The target is the TRAM domain of RimO, the ribosomal protein uS12 methylthiotransferase of Chloroflexus aurantiacus. The site is a surface of strands and adjoining loops, mixing aromatic and acidic side chains, and the binder is an antibody Fv.

Target sequence: QRWVGRTIKVLIEGNGTADDGSALSIGRSFRDAPEIDGQVFVWGNYPAGTMIPVQVTQATAYDLWGEALS

Starting design: VH: QVQLVQSGAEVKKPGASVKVSCKGSGYTSTVQIIHWVRQAPGQRLEWIGEIFMIFGTAKYNQKFKGRVTLTVDISASTAYMELSSLRSEDTAVYYCARRIIHRSGLRFFIWGQGTLVTVSS VL: DVVMTQSPLSLPVTPGEPASISCRSSQSLLDGNGNSNLNWYLQKPGQSPQLLIYGVSNRASGVPDRFSGSGSGTDFTLKISRVEAEDVGVYYCMQLLHAPPTFGQGTKVEIK

Backbone model:
């Protein structure tokens, strides 16, 4: 919950689709959230290997969810 | 429609290991997260862990860390749970469940049929 | 861990009468968007759990409108307006917002 609203850098590792057909990219937080040991999910389709800024919109203890900043 | 079919019941002795399979079908999505949950007789449903199918990365309930291993065979659309060093208290029905993910923020499980694992001397 | 507490744990009902099941979480289930993340499952005898209600109040496909959910934050209620024989089983509330996912103790609904 403390992460919601923050912007973090996410290294994208892959992408695909969610169960409703929405594009979803998957990555890991580097340096901005070192205590998060899990995946960061980013709505949208972003190339693997890119580092993008993501505003966190939802958090669980294992995973962060967010939107890329345009 | 999403369906999860698990391997059949197992009887094991204390100290052995068991590996339960969970084969999925009916998927149109490529982001798949499979959870494992068990229910011992008369007990609460208890979360064991989750695995992200495309990367094979797993997270575990700390209660089970060190004894449980989650793996996947992506080409077979199958997830596996292996529990080692079995004890009588591990007797339970083991379920796999697909976490359904929608952009709306909705999250819920679609469950497999369950696999009874009995541990007895 | 987030503790999910259901009451009652046993609920004998007469067919046609209403039933109500309470679920309380030890931490708020509000997400960053203000939505509460509470699901209800029914485990009928001999079956796996099946989804009834997701996101507090949304009925899953095929679930009759006699089932309704309400609540917010830490306090949630499942209601059955008129219990039918097919409604027997154990009802669980469940949260997926906090790790690990946790379930209530279950409420066994049976016809008396």
């Amino acid at each position: 919950q403390r992460w919601v609203g923050r912007t973090i850098k996410v290294l994208i590792e892959g992408n695909g689709t969610a169960d409703d057909g929405s594009a979803l990219s998957i990555g890991r937080s580097f340096r901005d959230a070192p205590e998060i040991d899990g995946q960061v999910f980013v709505w949208g389709n972003y190339p693997a290997g890119t580092m993008i800024p993501v505003q966190v919109t939802q958090a669980t203890a294992y995973d962060l969810w967010g939107e890329a900043l345009s | 429609q999403v369906q999860l079919v698990q391997s059949g019941a197992e009887v094991k002795k204390p100290g052995a290991s068991v590996k339960v399979s969970c084969k999925g079908s009916g998927y149109t999505s490529t982001v798949q997260i499979i959870h494992w949950v068990r229910q011992a007789p008369g007990q609460r449903l208890e979360w064991i862990g989750e695995i992200f199918m495309i990367f094979g990365t797993a997270k575990y309930n700390q209660k089970f860390k060190g004894r449980v291993t989650l793996t996947v065979d992506i080409s077979a659309s199958t997830a596996y749970m292996e529990l080692s060093s079995l004890r009588s208290e591990d007797t339970a029905v083991y379920y796999c469940a697909r976490r359904i993910i929608h952009r709306s923020g909705l999250r819920f499980f679609i469950w497999g049929q369950g696999t009874l694992v009995t541990v007895s001397s | 861990d987030v503790v999910m507490t259901q009451s009652p744990l046993s609920l004998p009902v007469t067919p046609g009468e209403p039933a109500s099941i309470s679920c309380r979480s030890s931490q708020s289930l509000l997400d960053g968007n203000g939505n509460s993340n509470l699901n209800w499952y029914l485990q009928k005898p001999g079956q796996s759990p099946q989804l009834l209600i997701y996101g507090v109040s949304n009925r899953a496909s095929g679930v009759p409108d006699r089932f309704s959910g309400s609540g917010s934050g830490t306090d949630f209620t499942l209601k059955i307006s008129r219990v039918e024989a097919e409604d027997v089983g154990v009802y669980y509330c469940m949260q997926l917002l906090h790790a690990p996912p946790t379930f209530g103790q279950g409420t066994k609904v049976e016809i008396k």

All structures and outcomes here are computed, not measured. Binder residues carry H: or L: for the heavy or light chain, target residues have no prefix, and numbering is sequential along each chain. Each step applies swaps to the best design so far and is judged against it.

Step 1 makes H:R103→W and L:L97→Q. In CDR-H3, H:R103 rests against S22 and W43, salt-bridges E67 and hydrogen-bonds to D20 through its backbone. L:L97 only grazes the target. Is binding stronger or weaker?

Prediction: Far weaker. No reliable pose emerges, so contacts cannot explain the loss or assign it to either swap.

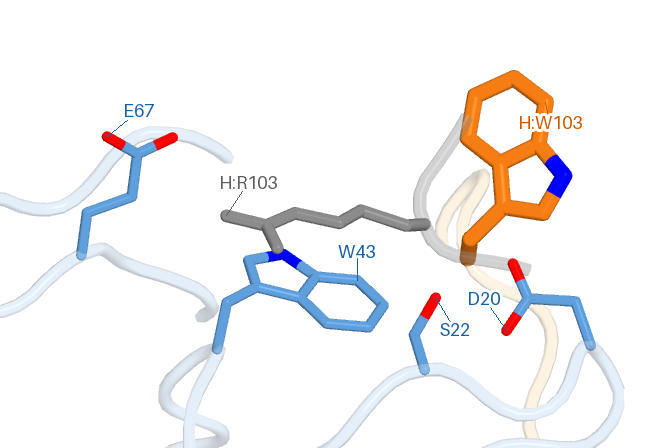
H:R103→W, with the old side chain gray, the new one orange, and target residues D20, S22, W43 and E67 blue. The close-ups each come from a single predicted structure, whose polar contacts are dashed; a bond that most other predictions lack is treated as absent in the text.

Step 2 tries H:F52→L and H:H102→R. The CDR-H2 phenylalanine touches Q39 and F41, and the histidine touches D19 and D20. Is this variant a tighter or a looser binder?

Prediction: Tighter, and both swaps carry forward. H:L52 meets I26 and Q39, and H:R102 meets D20, while H:K59 loses its salt bridge to D63. Leucine may fit better, or arginine may suit the acidic loop.

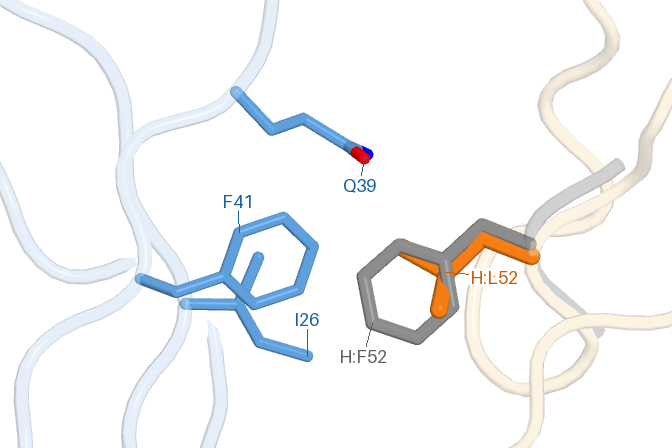
H:F52→L beside I26, Q39 and F41.

Step 3 pairs H:F55→K with H:R107→S. H:F55 lies against E13 and I26, and H:R107 against W65. How does binding change?

Prediction: It stays about as is, and neither swap is kept. H:K55 salt-bridges E13, H:S107 has no steady contact, and CDR-H3 gains hydrogen bonds to Q58 and T60. Polar gains may offset lost packing.

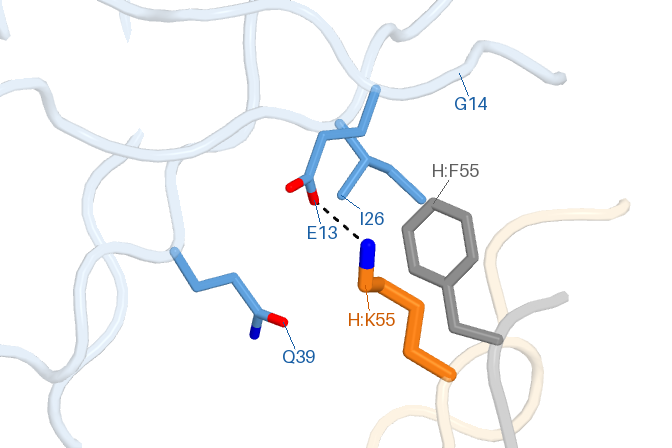
H:F55→K beside E13, G14, I26 and Q39.

Step 4 changes CDR-H1 with H:T30→L and H:I33→V. The threonine hydrogen-bonds to T17, including backbone to backbone, and the isoleucine brushes F41. Stronger binding, or weaker?

Prediction: Far weaker. H:L30 touches G16 but loses the T17 bonds, and H:V33 has no steady contact. H:S29 shifts from A18 and D19 to T17. Disturbed pairing with this target strand is a plausible cause.

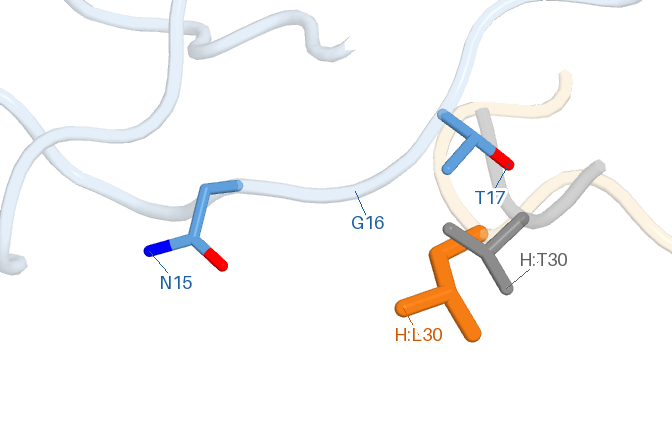
H:T30→L beside N15, G16 and T17.

Step 5 makes H:I100→R and H:R107→F in CDR-H3, where the old residues touch D19 and W65 respectively. Does the hold tighten or loosen?

Prediction: It tightens, and both swaps stay. H:R100 still touches D19, H:F107 covers T60 and W65, and CDR-L3 gains packing and a backbone bond at A61. An uncharged ring may suit the tryptophan better than arginine does, though either swap could contribute.

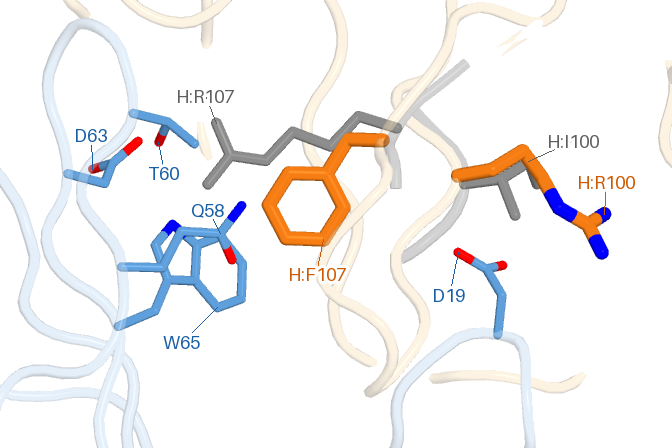
H:R107→F and H:I100→R with D19, Q58, T60, D63 and W65.

Step 6 combines H:S29→K and H:R99→L. The serine touches A18 and hydrogen-bonds to D19, while the arginine salt-bridges D63. What happens to binding?

Prediction: It gets a boost, and both swaps join the best design so far. H:K29 takes over backbone pairing with T17 from H:T30, and H:L99 merely skims D19. With a salt bridge gone, the contacts do not readily explain the gain.

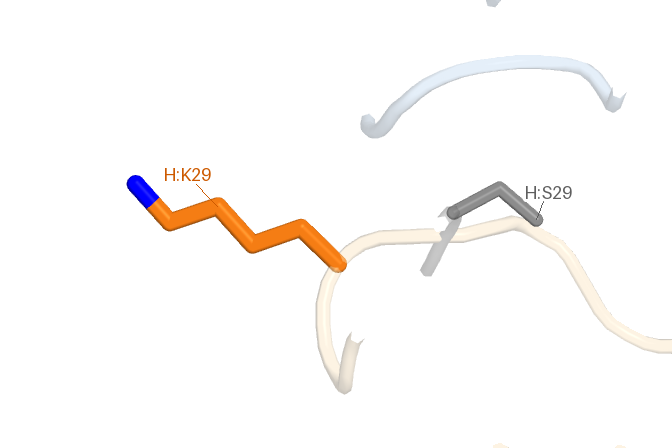
H:S29→K, with the old binder laid onto the new pose.

Step 7 tries H:R100→I and H:L106→F. H:R100 now salt-bridges D19, while H:L106 has no steady partner. Is binding stronger or weaker?

Prediction: Neither; about equal, so the swaps are dropped. H:I100 still touches D19, H:F106 finds no partner, and L:D31 loses its bond to Q58. The salt bridge seems dispensable.

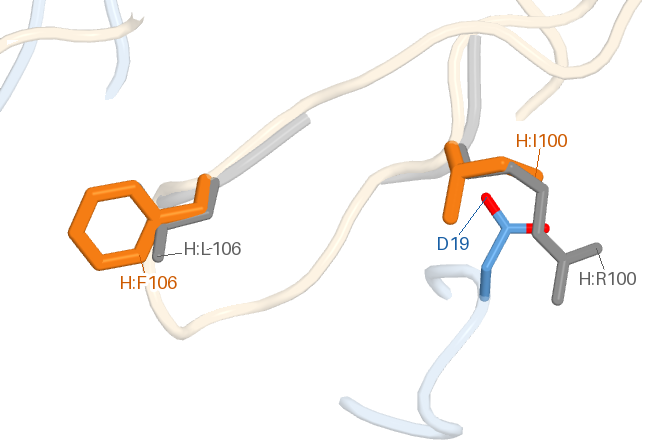
H:R100→I and H:L106→F, shown with D19.

Step 8 makes H:R100→Y and H:R103→K, replacing the arginines that pair with D19 and E67. Is the variant tighter or looser?

Prediction: Neither; affinity roughly matches the best design so far, which stands. Both salt bridges go, and H:K59 gains one with D37. Tyrosine still meets D19, and H:K103 retains D20, S22 and W43, which may be enough.

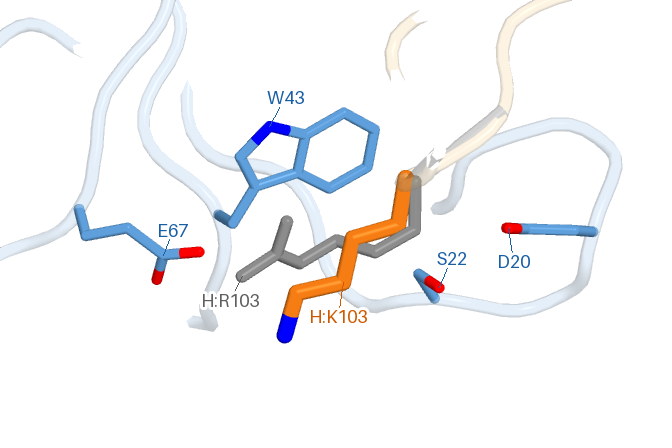
H:R103→K beside D20, S22, W43 and E67.

Step 9 introduces L:N37→W and L:L96→D. The CDR-L1 asparagine grazes Q58, and the CDR-L3 leucine bonds backbone to backbone with A61. How is binding affected?

Prediction: It erodes. L:W37 presses against Q58 and T60, and H:T57 gains a bond to Q39, but L:D96 loses the A61 bond and H:G105 its bond to Q58. Added bulk or charge may unsettle these backbone contacts.

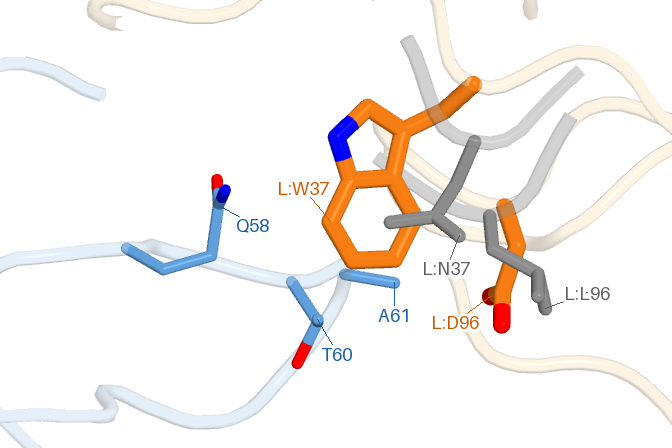
L:N37→W and L:L96→D with Q58, T60 and A61.

Step 10 pairs H:S104→D with L:N33→G. The serine makes no lasting contact, and the asparagine lightly touches T57 and Q58. Stronger or weaker?

Prediction: About equal, and neither is kept. H:D104 stays unengaged, L:G33 brushes V4 and T57, and H:K59 gains a salt bridge to D37. Both swapped positions appear peripheral.

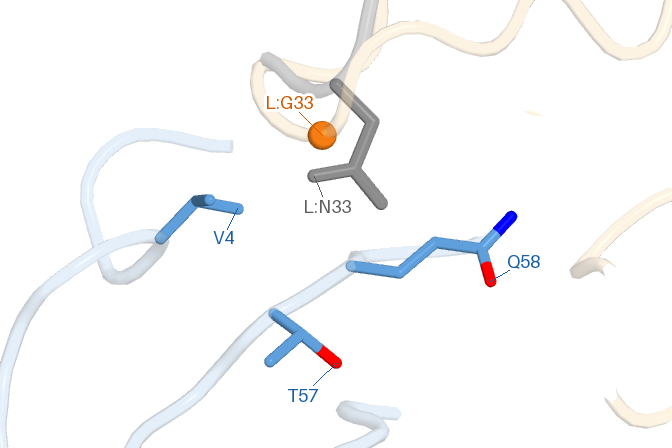
L:N33→G beside V4, T57 and Q58.

Step 11 tries H:R103→H and L:D31→T. The arginine contacts D20, S22, W43 and E67, and the aspartate hydrogen-bonds to Q58. Is this a tighter or a looser binder?

Prediction: Neither, so the design is unchanged. Histidine keeps D20 and W43 and hydrogen-bonds to E67, apparently covering much of arginine's role. L:T31 gives up Q58 and just reaches Q1.

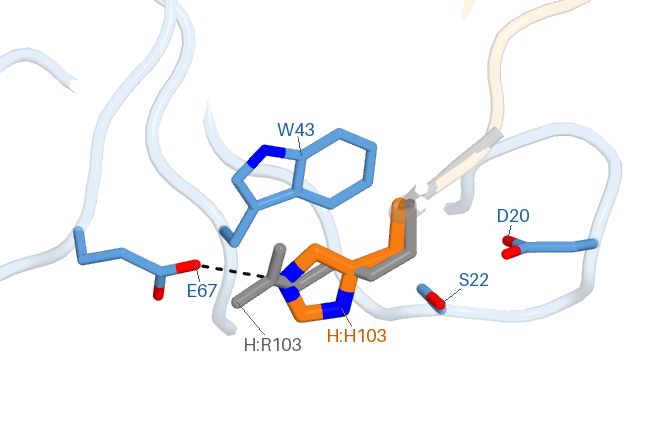
H:R103→H beside D20, S22, W43 and E67.

Step 12 makes H:F55→L and H:R100→I. The ring sits against E13 and I26, and the arginine pairs with D19. What does this do to binding?

Prediction: It leaves binding much as is, and neither swap stays. H:L55 retains E13, and H:I100 touches D19 without a salt bridge. Aliphatic packing seems sufficient at both positions.

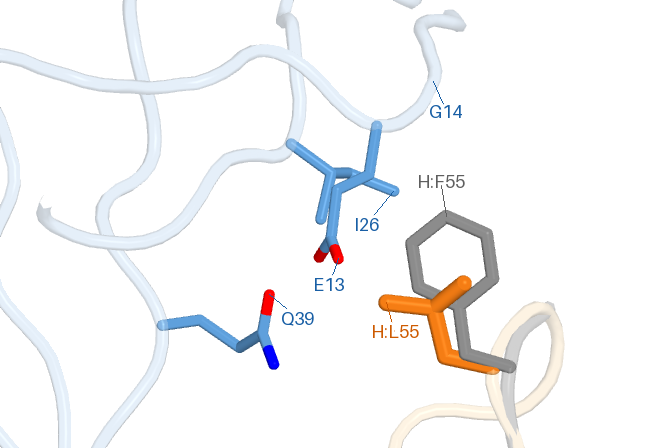
H:F55→L beside E13, G14, I26 and Q39.

Step 13 combines H:R100→I with L:H98→L. The arginine salt-bridges D19, and the CDR-L3 histidine skims A61. Is binding stronger or weaker?

Prediction: Neither, and both swaps are set aside. H:I100 meets D19, L:L98 grazes Q1 and A61, and L:D31 loses its Q58 bond. The lost interactions again look optional.

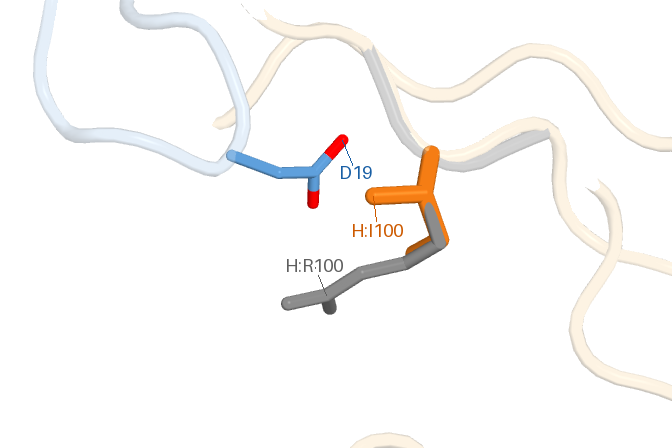
H:R100→I beside D19.

Step 14 tries H:T30→I and H:F107→M. The threonine now only brushes T17, A18 and D19, while the phenylalanine spans Q58, T60 and W65. Tighter or looser?

Prediction: Affinity about matches the best design so far, which stays. H:I30 remains marginal, and H:M107 keeps only W65. Unlike in step 4, H:K29 supplies the pairing with T17, which may free its neighbor to vary.

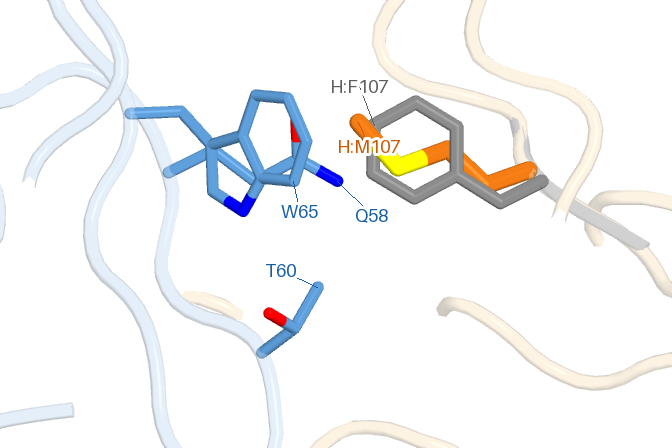
H:F107→M beside Q58, T60 and W65.

Step 15 makes H:L99→E and H:F107→L. H:L99 grazes D19, and H:F107 lies across Q58, T60 and W65. How does binding respond?

Prediction: It erodes. H:E99 skims D19 and W65, H:L107 keeps only W65, and L:D31 loses its Q58 bond, though H:K59 gains a salt bridge to D37. Methionine gives up the same packing in step 14 without evident cost, so negative charge near D19 is the likelier cause, although the swaps are not tested apart.

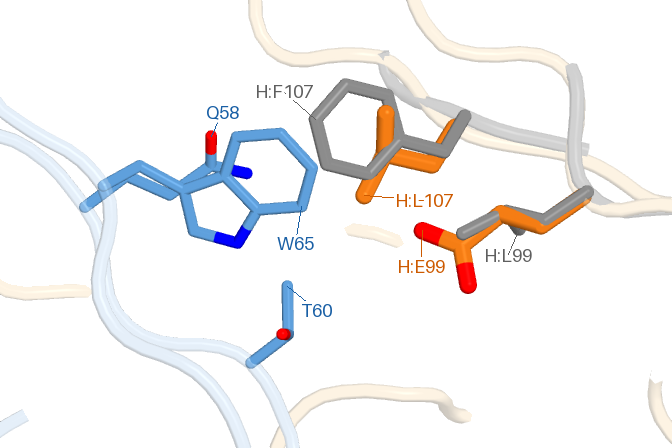
H:F107→L and H:L99→E with Q58, T60 and W65.

The best design overall is the step 6 variant, predicted to bind far better than the start. It carries H:S29→K, H:F52→L, H:R99→L, H:I100→R, H:H102→R and H:R107→F.

Final design: VH: QVQLVQSGAEVKKPGASVKVSCKGSGYTKTVQIIHWVRQAPGQRLEWIGEILMIFGTAKYNQKFKGRVTLTVDISASTAYMELSSLRSEDTAVYYCARLRIRRSGLFFFIWGQGTLVTVSS VL: DVVMTQSPLSLPVTPGEPASISCRSSQSLLDGNGNSNLNWYLQKPGQSPQLLIYGVSNRASGVPDRFSGSGSGTDFTLKISRVEAEDVGVYYCMQLLHAPPTFGQGTKVEIK

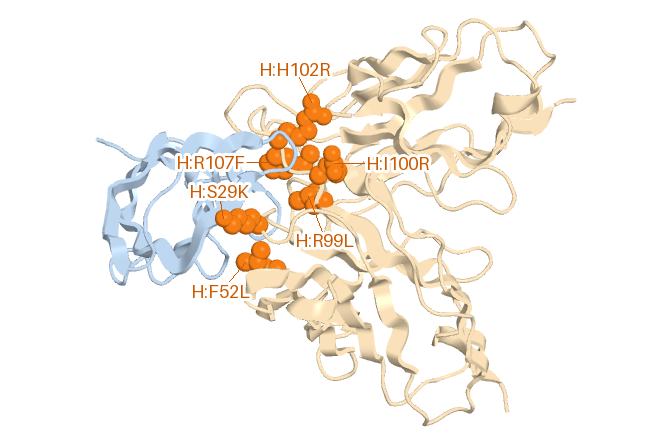
The final complex, with the target pale blue, the binder pale orange and side chains that differ from the start as orange spheres.

The predictions favor a binder that preserves backbone hydrogen bonds: H:K29 and H:V31 to T17, H:I101 to D19, H:R103 to D20, H:G105 to Q58, and L:L96 and L:L97 to A61. Around these they favor hydrophobic packing, with H:V31 and H:L52 on the patch formed by L24, I26 and F41, H:I101 on W43 and W65, and phenylalanine or methionine at H:107 against W65.

Individual salt bridges seem to matter less. H:100 accepts arginine, isoleucine or tyrosine, H:103 accepts arginine, lysine or histidine, and the best design has neutral leucine at H:99. Since every swap comes with a partner, the cautions are tentative: avoid an acid at H:99, tryptophan at H:103 together with glutamine at L:97, tryptophan at L:37 together with aspartate at L:96, and CDR-H1 changes that disturb pairing with T17.